# Nanobody mutations at an interface with alkylmercury lyase

The target is alkylmercury lyase.

Target sequence: MSFELRTTPGCPNSSPALELFHAALRAEGLDPGLVTVLELTSEAEAAALQFHGSPSFISDGRDLFPSAAGTGLSCRVYPTGSGLSGLPSLESLRTGVRGPGAAA

Starting nanobody sequence: EVQLVESGGGLVQPGGSLTLSCAASGSVSSIDAMAWYRQAPGKKRELVAGITRIGSTYYMDSVKGRFTISRDNAKNSVYLQMNSLRAEDTAVYYCAAFARLGRIREYWGQGTLVTVSS

Predicted complex (target, then binder):
Amino acid sequence: MSFELRTTPGCPNSSPALELFHAALRAEGLDPGLVTVLELTSEAEAAALQFHGSPSFISDGRDLFPSAAGTGLSCRVYPTGSGLSGLPSLESLRTGVRGPGAAA
Amino acid sequence: EVQLVESGGGLVQPGGSLTLSCAASGSVSSIDAMAWYRQAPGKKRELVAGITRIGSTYYMDSVKGRFTISRDNAKNSVYLQMNSLRAEDTAVYYCAAFARLGRIREYWGQGTLVTVSS
């Protein structure tokens, strides 16, 4: 089980996103050290890795929040109970890191 | 460092097939993804197909069902099997590798020309 935080240089949400990822993992009893940070710097990289904007939360190579938006280096928005945000809610991220088969 | 050597381009009639090959050498264990891009005259370079370290594949819509990307880990190579070729597939095809060497680094082959013409 591996987790990645994918970001772009200078994204203001990179540090808050990493803190959120760590919080979600701790809340689910997982080691926050499982998260690595991957910084993308070109549109070619974004296309090849199917990166839909910064930050993206990846588990075992798959985006935890699938997106129909195009790939690119732009900032990403997430729907939350209070509207659109640059980060997902803690609860939605916890659900993602639990995975479909881990809810037991 | 990663070095890429492409081969397999050429002239083919519509409906024909070609296989492109791309061999990677150097720091190959650091490669997170390999992909084929193409660029036709007067157009932007576009992703055709990609394959990640974990084996996930991606295809642009216009080639789905006709092109297949595959990887041979023993040879550190990726292949693009192109079937049912059309005139619009005419382009220079580039192999690219995206490697984690501190940060993501991108490496490109020299390109191989594919011409689809009757």

All structures and binding outcomes here are predicted computationally, and none is measured in an assay.

## CDR2 and CDR3 at the target's loops and L38–L40 strand

Step 1 applies Y58->R + R100->A, in CDR2 and CDR3 respectively. The starting design has no reliable placement on the target, so neither old residue can be assigned contacts. With both mutations, the nanobody likely ranks above the starting design as a binder, and it becomes the parent, the design on which further mutations are made.

R58 hydrogen-bonds to the backbone of target A47 and to target T71, and lies against target Q50 and T71. A100 rests on target L38. A long polar side chain plausibly suits the first site and a small nonpolar one the second, but the gain cannot be assigned to either mutation alone.

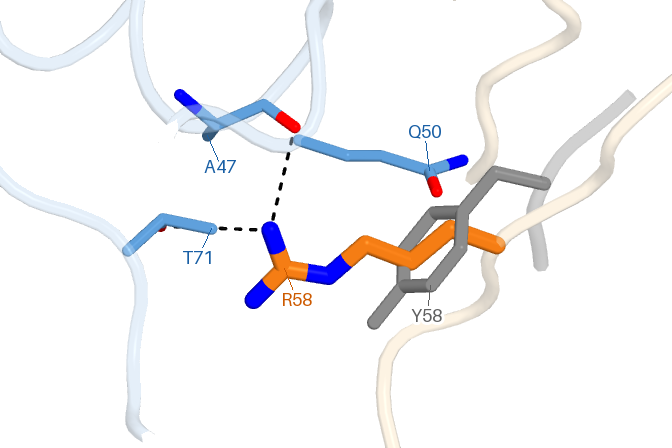
Y58->R beside target A47, Q50 and T71, with the old side chain in gray, the new one in orange and target residues in blue. Here and below, any dashes link polar atoms that lie close in one sampled model; only those that persist from model to model count as bonds in the text.

Step 2 makes I104->L in CDR3, where the isoleucine sits between target strand residues L38, E39 and L40 and helix residues E45 and L49. The predicted verdict is a large loss, and the parent keeps I104. The variant cannot be placed on the target with confidence. Leucine matches isoleucine in size and hydrophobicity, so this parent may be sensitive to a mere change in branching, although no contacts are available to show why.

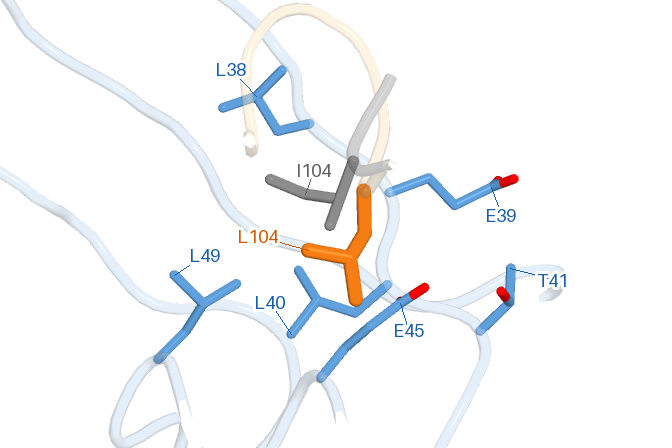
I104->L, with the variant laid onto the parent's pose, among target L38, E39, L40, T41, E45 and L49.

Step 3 makes I54->W in CDR2, at a residue that touches target loop residues G61 and R62. The modelled interface after this mutation is plausibly more stable, and W54 is carried forward. The tryptophan lies against target D60 and G61. Glycine leaves the loop backbone accessible, and a broad ring may cover it usefully in this particular parent.

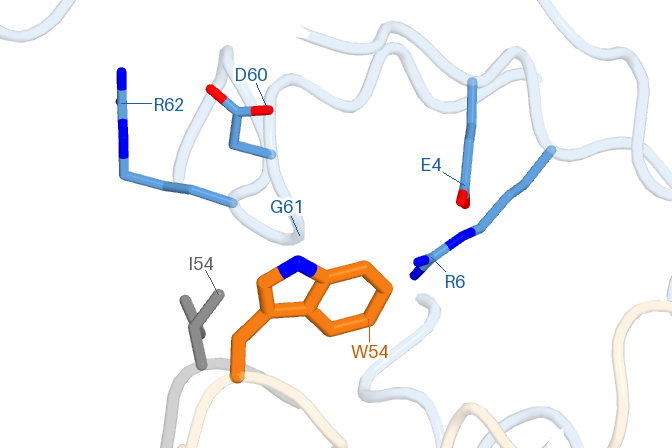
I54->W with target E4, R6, D60, G61 and R62.

## CDR1 and CDR3 at the target helix

Step 4 makes D32->L in CDR1, where the aspartate lies close to the like charge of target E4. Relative to the parent, the mutation is predicted to be beneficial for binding, and it is kept. L32 packs against L49 of the target helix. The gain probably reflects both relief of the repulsion between carboxylates and the added hydrophobic contact.

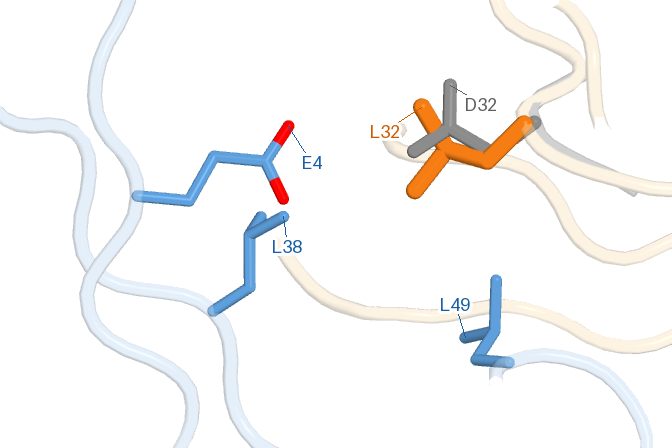
D32->L with target E4, L38 and L49.

Step 5 makes I104->Y. In this parent, I104 contacts target L38, L40, E45 and L49, and its backbone hydrogen-bonds to that of target E39. The computed call is far worse, so the isoleucine stays. No dependable binding mode emerges for the variant. Tyrosine may be too long and rigid for the space between strand and helix, and it would bring a hydroxyl among the target's leucines.

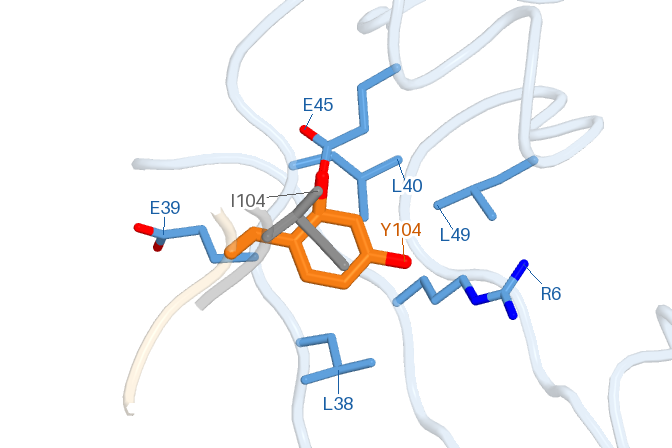
I104->Y with target R6, L38, E39, L40, E45 and L49.

Step 6 makes F98->Y in CDR3, where the phenyl ring covers target helix residues A44, E45 and A48. With this mutation, the nanobody is predicted to rank far below the parent as a binder, and F98 is retained. The variant's position on the target becomes uncertain. Because the only addition is a hydroxyl, the ring probably occupies a snug site that offers this group neither room nor a hydrogen-bond partner.

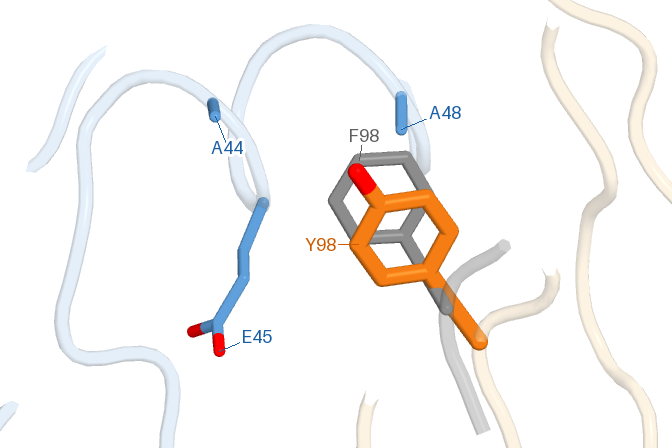
F98->Y with target A44, E45 and A48.

## The D60–R62 loop and the groove between strand and helix

Step 7 makes W54->I, restoring the starting residue in a parent that now carries L32. The tryptophan lies against target D60 and G61 and donates a hydrogen bond to the D60 backbone. The predicted verdict is a gain, and the I54 variant becomes the parent.

I54 again touches target G61 and R62, and binder A33 gains a contact with target A48. The preference is the opposite of that in step 3, and the two comparisons differ in sequence only at binder position 32. One reading is that, with L32 resting on the target helix, the smaller residue at 54 lets CDR1 settle closer.

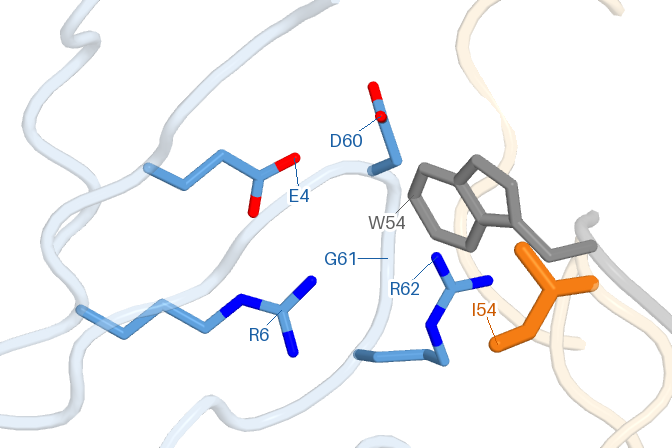
W54->I with target E4, R6, D60, G61 and R62.

Step 8 applies I104->L to the current parent, in which I104 contacts target L38, L40, E45 and L49. The modelled interface is plausibly as stable as before, and the parent is unchanged. Leucine reaches the same target residues. The mutation that costs so much in step 2 is thus tolerated once L32 is present, perhaps because a better-anchored interface can absorb a small change in shape.

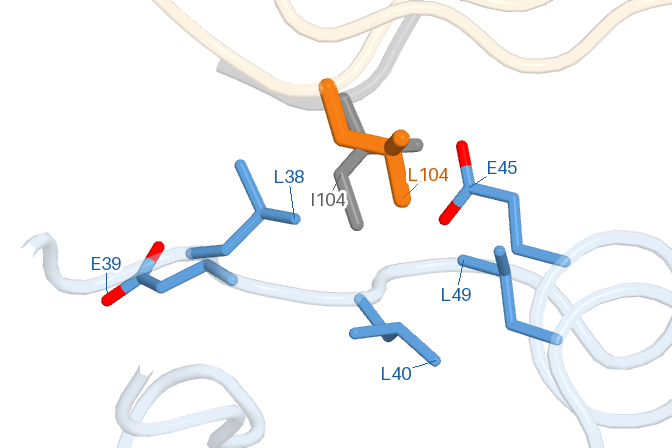
I104->L with target L38, E39, L40, E45 and L49.

Step 9 combines R58->H + I104->L. In the parent, R58 leans on target Q50, and I104 fills the groove lined by target L38, L40, E45 and L49. The pair is expected to be neutral for binding and is not adopted.

H58 keeps the Q50 contact and hydrogen-bonds to the backbone of target A47 and A48. L104 touches target L40, E45 and L49 but not L38, and binder S56 loses its hydrogen bond to target Q50. The gains and losses may roughly cancel.

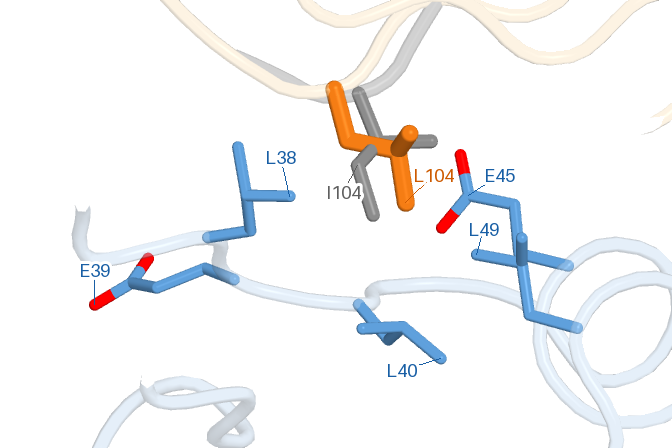
The I104->L mutation of the pair, with target L38, E39, L40, E45 and L49.

## Around target A48, L38 and E45

Step 10 makes A33->F in CDR1, where the alanine methyl group meets target A48. The computed call is far worse, and A33 remains. The variant has no well-defined pose. An alanine-to-alanine contact implies that the two backbones are close, so a phenyl ring probably holds the nanobody away from the helix.

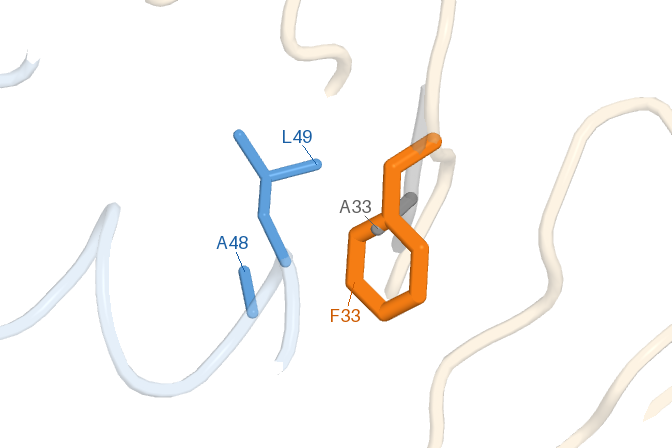
A33->F with target A48 and L49.

Step 11 combines A100->L + E106->G, both in CDR3. A100 touches target L38, while E106 hydrogen-bonds to target S42 and lies against target E45 despite their like charges. With these mutations, the nanobody is predicted to rank far below the parent, and neither is kept.

L100 still touches target L38, and binder R58 picks up target T71, but G106 makes no persistent contact. Losing the glutamate's interactions, along with the flexibility that glycine adds, may outweigh any relief of repulsion. The larger residue at 100 could also contribute, since the mutations are not tested separately.

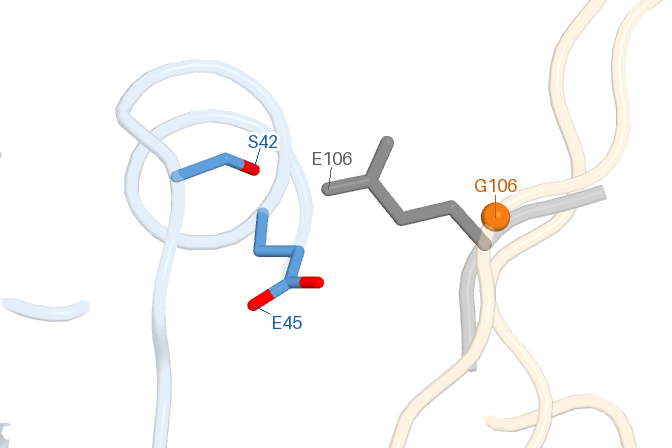
The E106->G mutation of the pair, with target S42 and E45.

## CDR2 along the Q50 and D60–R62 loops

Step 12 makes R58->K, replacing an arginine that rests against target Q50. The predicted verdict is neutral, and the parent keeps R58. Lysine only grazes target A47 and Q50. Close packing at this position therefore seems dispensable in this parent, at least when the side chain remains long and positively charged.

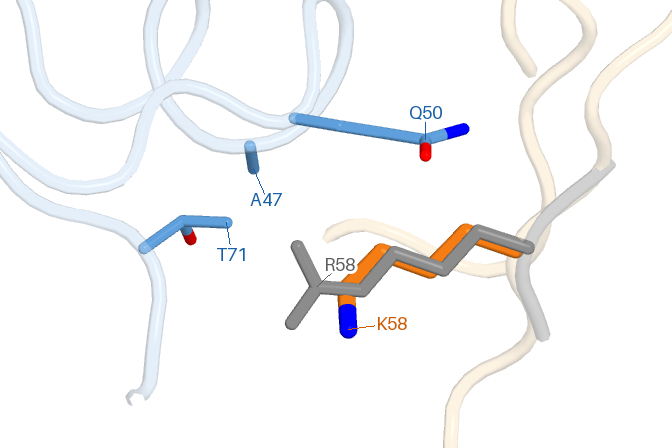
R58->K with target A47, Q50 and T71.

Step 13 makes I54->L at the contact with target G61 and R62. The modelled interface is plausibly less stable, so I54 stays. Leucine touches the same residues, and the contacts do not explain the loss. Together with step 7, the result suggests that the compact, beta-branched shape of isoleucine suits this site when L32 is present.

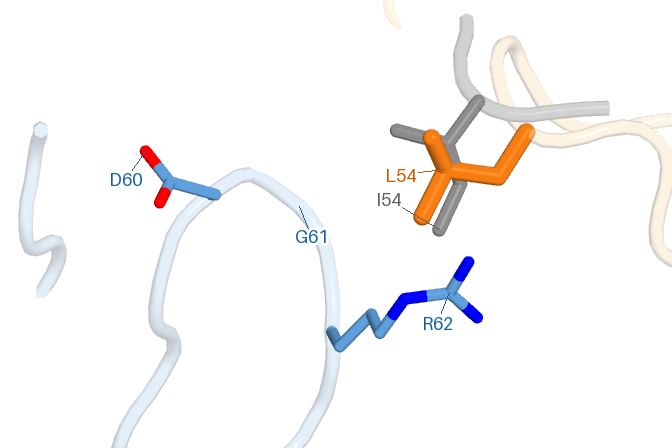
I54->L with target D60, G61 and R62.

Step 14 makes T52->S in CDR2, where the threonine makes only glancing contact with target A48 and Q50. Relative to the parent, the mutation is predicted to be detrimental to binding, and it is dropped.

S52 has no lasting contact with the target. In addition, binder A33 leaves target A48, and binder S56 loses its hydrogen bond to target Q50. The threonine methyl group may help position these nearby residues, which would explain why a side chain with so little direct contact matters.

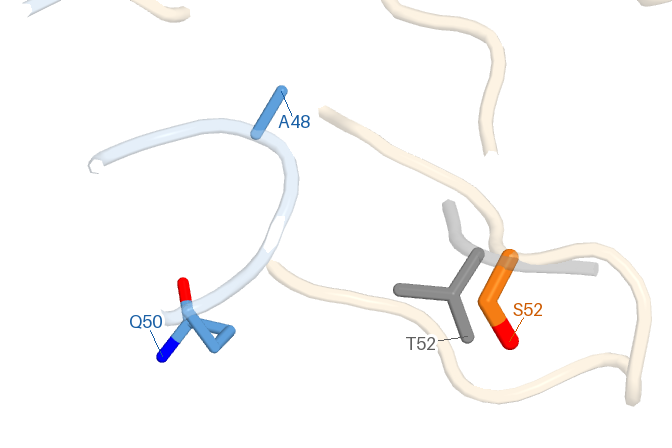
T52->S with target A48 and Q50.

## The target helix and its flanks

Step 15 combines R58->Q + I104->H. The arginine contacts target Q50, and the isoleucine contacts target L38, L40, E45 and L49. The computed call is worse, and the parent stands.

Q58 keeps the Q50 contact and hydrogen-bonds to the backbone of target A47, whereas H104 no longer engages the target consistently. CDR3 appears to rearrange: binder R105 now touches target L38, hydrogen-bonds to the backbone of target E39 and forms a salt bridge with target E45. Meanwhile, binder A100 and E106 lose their packing against target L38 and E45, respectively. A polar histidine in a largely hydrophobic groove is a plausible cause of the decline, although neither mutation is isolated.

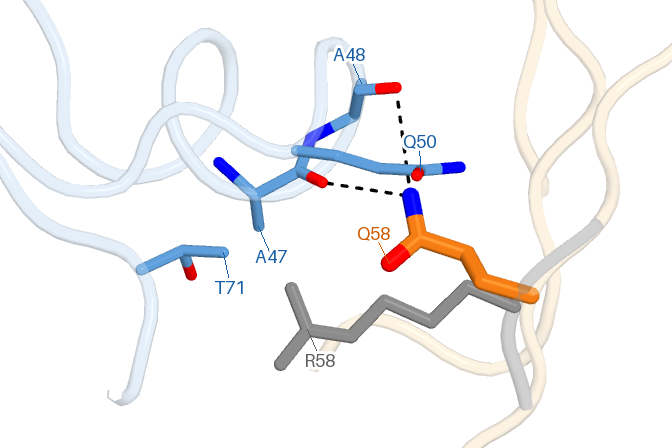
The R58->Q mutation of the pair, with target A47, A48, Q50 and T71.

Step 16 makes A35->W at the end of CDR1, where the alanine just reaches target A48. With this mutation, the nanobody is expected to rank far below the parent as a binder, and A35 is retained. No reliable complex is obtained. Light contact need not mean spare room, and tryptophan probably collides with the target helix or displaces neighbouring binder side chains.

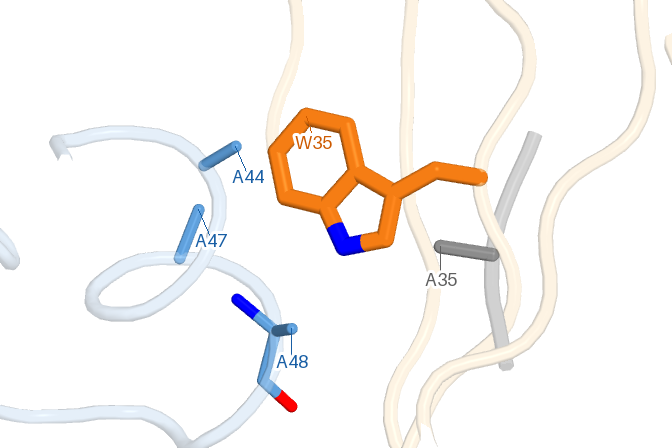
A35->W with target A44, A47 and A48.

Step 17 makes I104->F in the groove formed by target L38, L40, E45 and L49. The predicted verdict is a large loss, and I104 stays. As with tyrosine in step 5, the variant cannot be placed reliably. Phenylalanine has no hydroxyl, so the bulk and flat shape of the ring are the likelier problem in both cases. Hydrophobicity alone appears insufficient here.

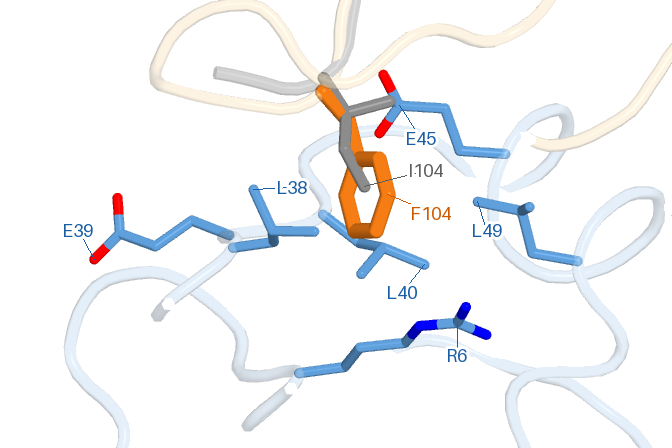
I104->F with target R6, L38, E39, L40, E45 and L49.

## The whole interface

The best-ranked design is the parent established in step 7, which differs from the start by D32->L + Y58->R + R100->A. It ranks far above the starting design in predicted binding, and its interface is modelled with confidence.

Final nanobody sequence: EVQLVESGGGLVQPGGSLTLSCAASGSVSSILAMAWYRQAPGKKRELVAGITRIGSTRYMDSVKGRFTISRDNAKNSVYLQMNSLRAEDTAVYYCAAFAALGRIREYWGQGTLVTVSS

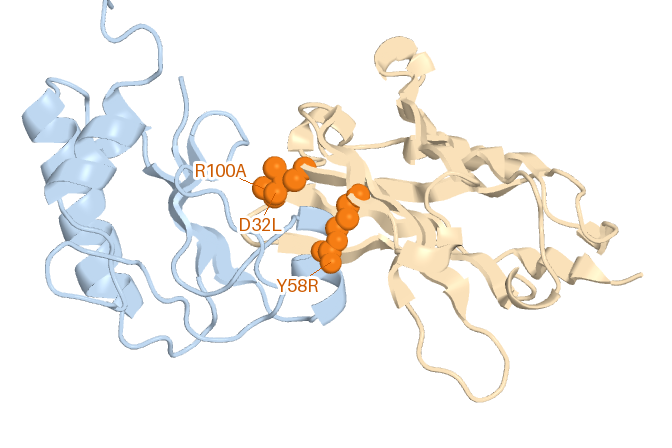
The final complex, with the target in pale blue, the nanobody in pale orange and side chains that differ from the start as orange spheres.

The predictions favor a closely fitted, mostly nonpolar surface against the target helix from A44 to L49. Binder F98 covers target A44, E45 and A48, with small residues at binder 33 and 35 beside A48. At binder 32, a leucine that reaches target L49 is preferred to an aspartate near target E4. Framework residues complete this surface, although no step tests them: binder Y37 and W108 meet target A44, Y37 also hydrogen-bonds to its backbone, and binder L47 meets target A47.

In the groove between that helix and the target's L38–L40 strand, the predictions favor a medium-sized aliphatic residue at binder 104. Isoleucine is the safer choice, as leucine is tolerated only in the parent carrying L32. Nearby, binder A100 on target L38 and binder E106 at target S42 are best kept, though their separate contributions are unresolved. In CDR2, T52 is favored and appears to support the hydrogen bond from binder S56 to target Q50, and I54 is favored against target G61 and R62 once L32 is present. Binder position 58 is more permissive, accepting arginine, lysine or, alongside L104, histidine.

The predictions disfavor aromatic residues at binder 33, 35 and 104, a hydroxyl on the ring at 98, and a negative charge at 32. They also caution against assuming that a conservative mutation is harmless, or that its effect in one parent holds in another.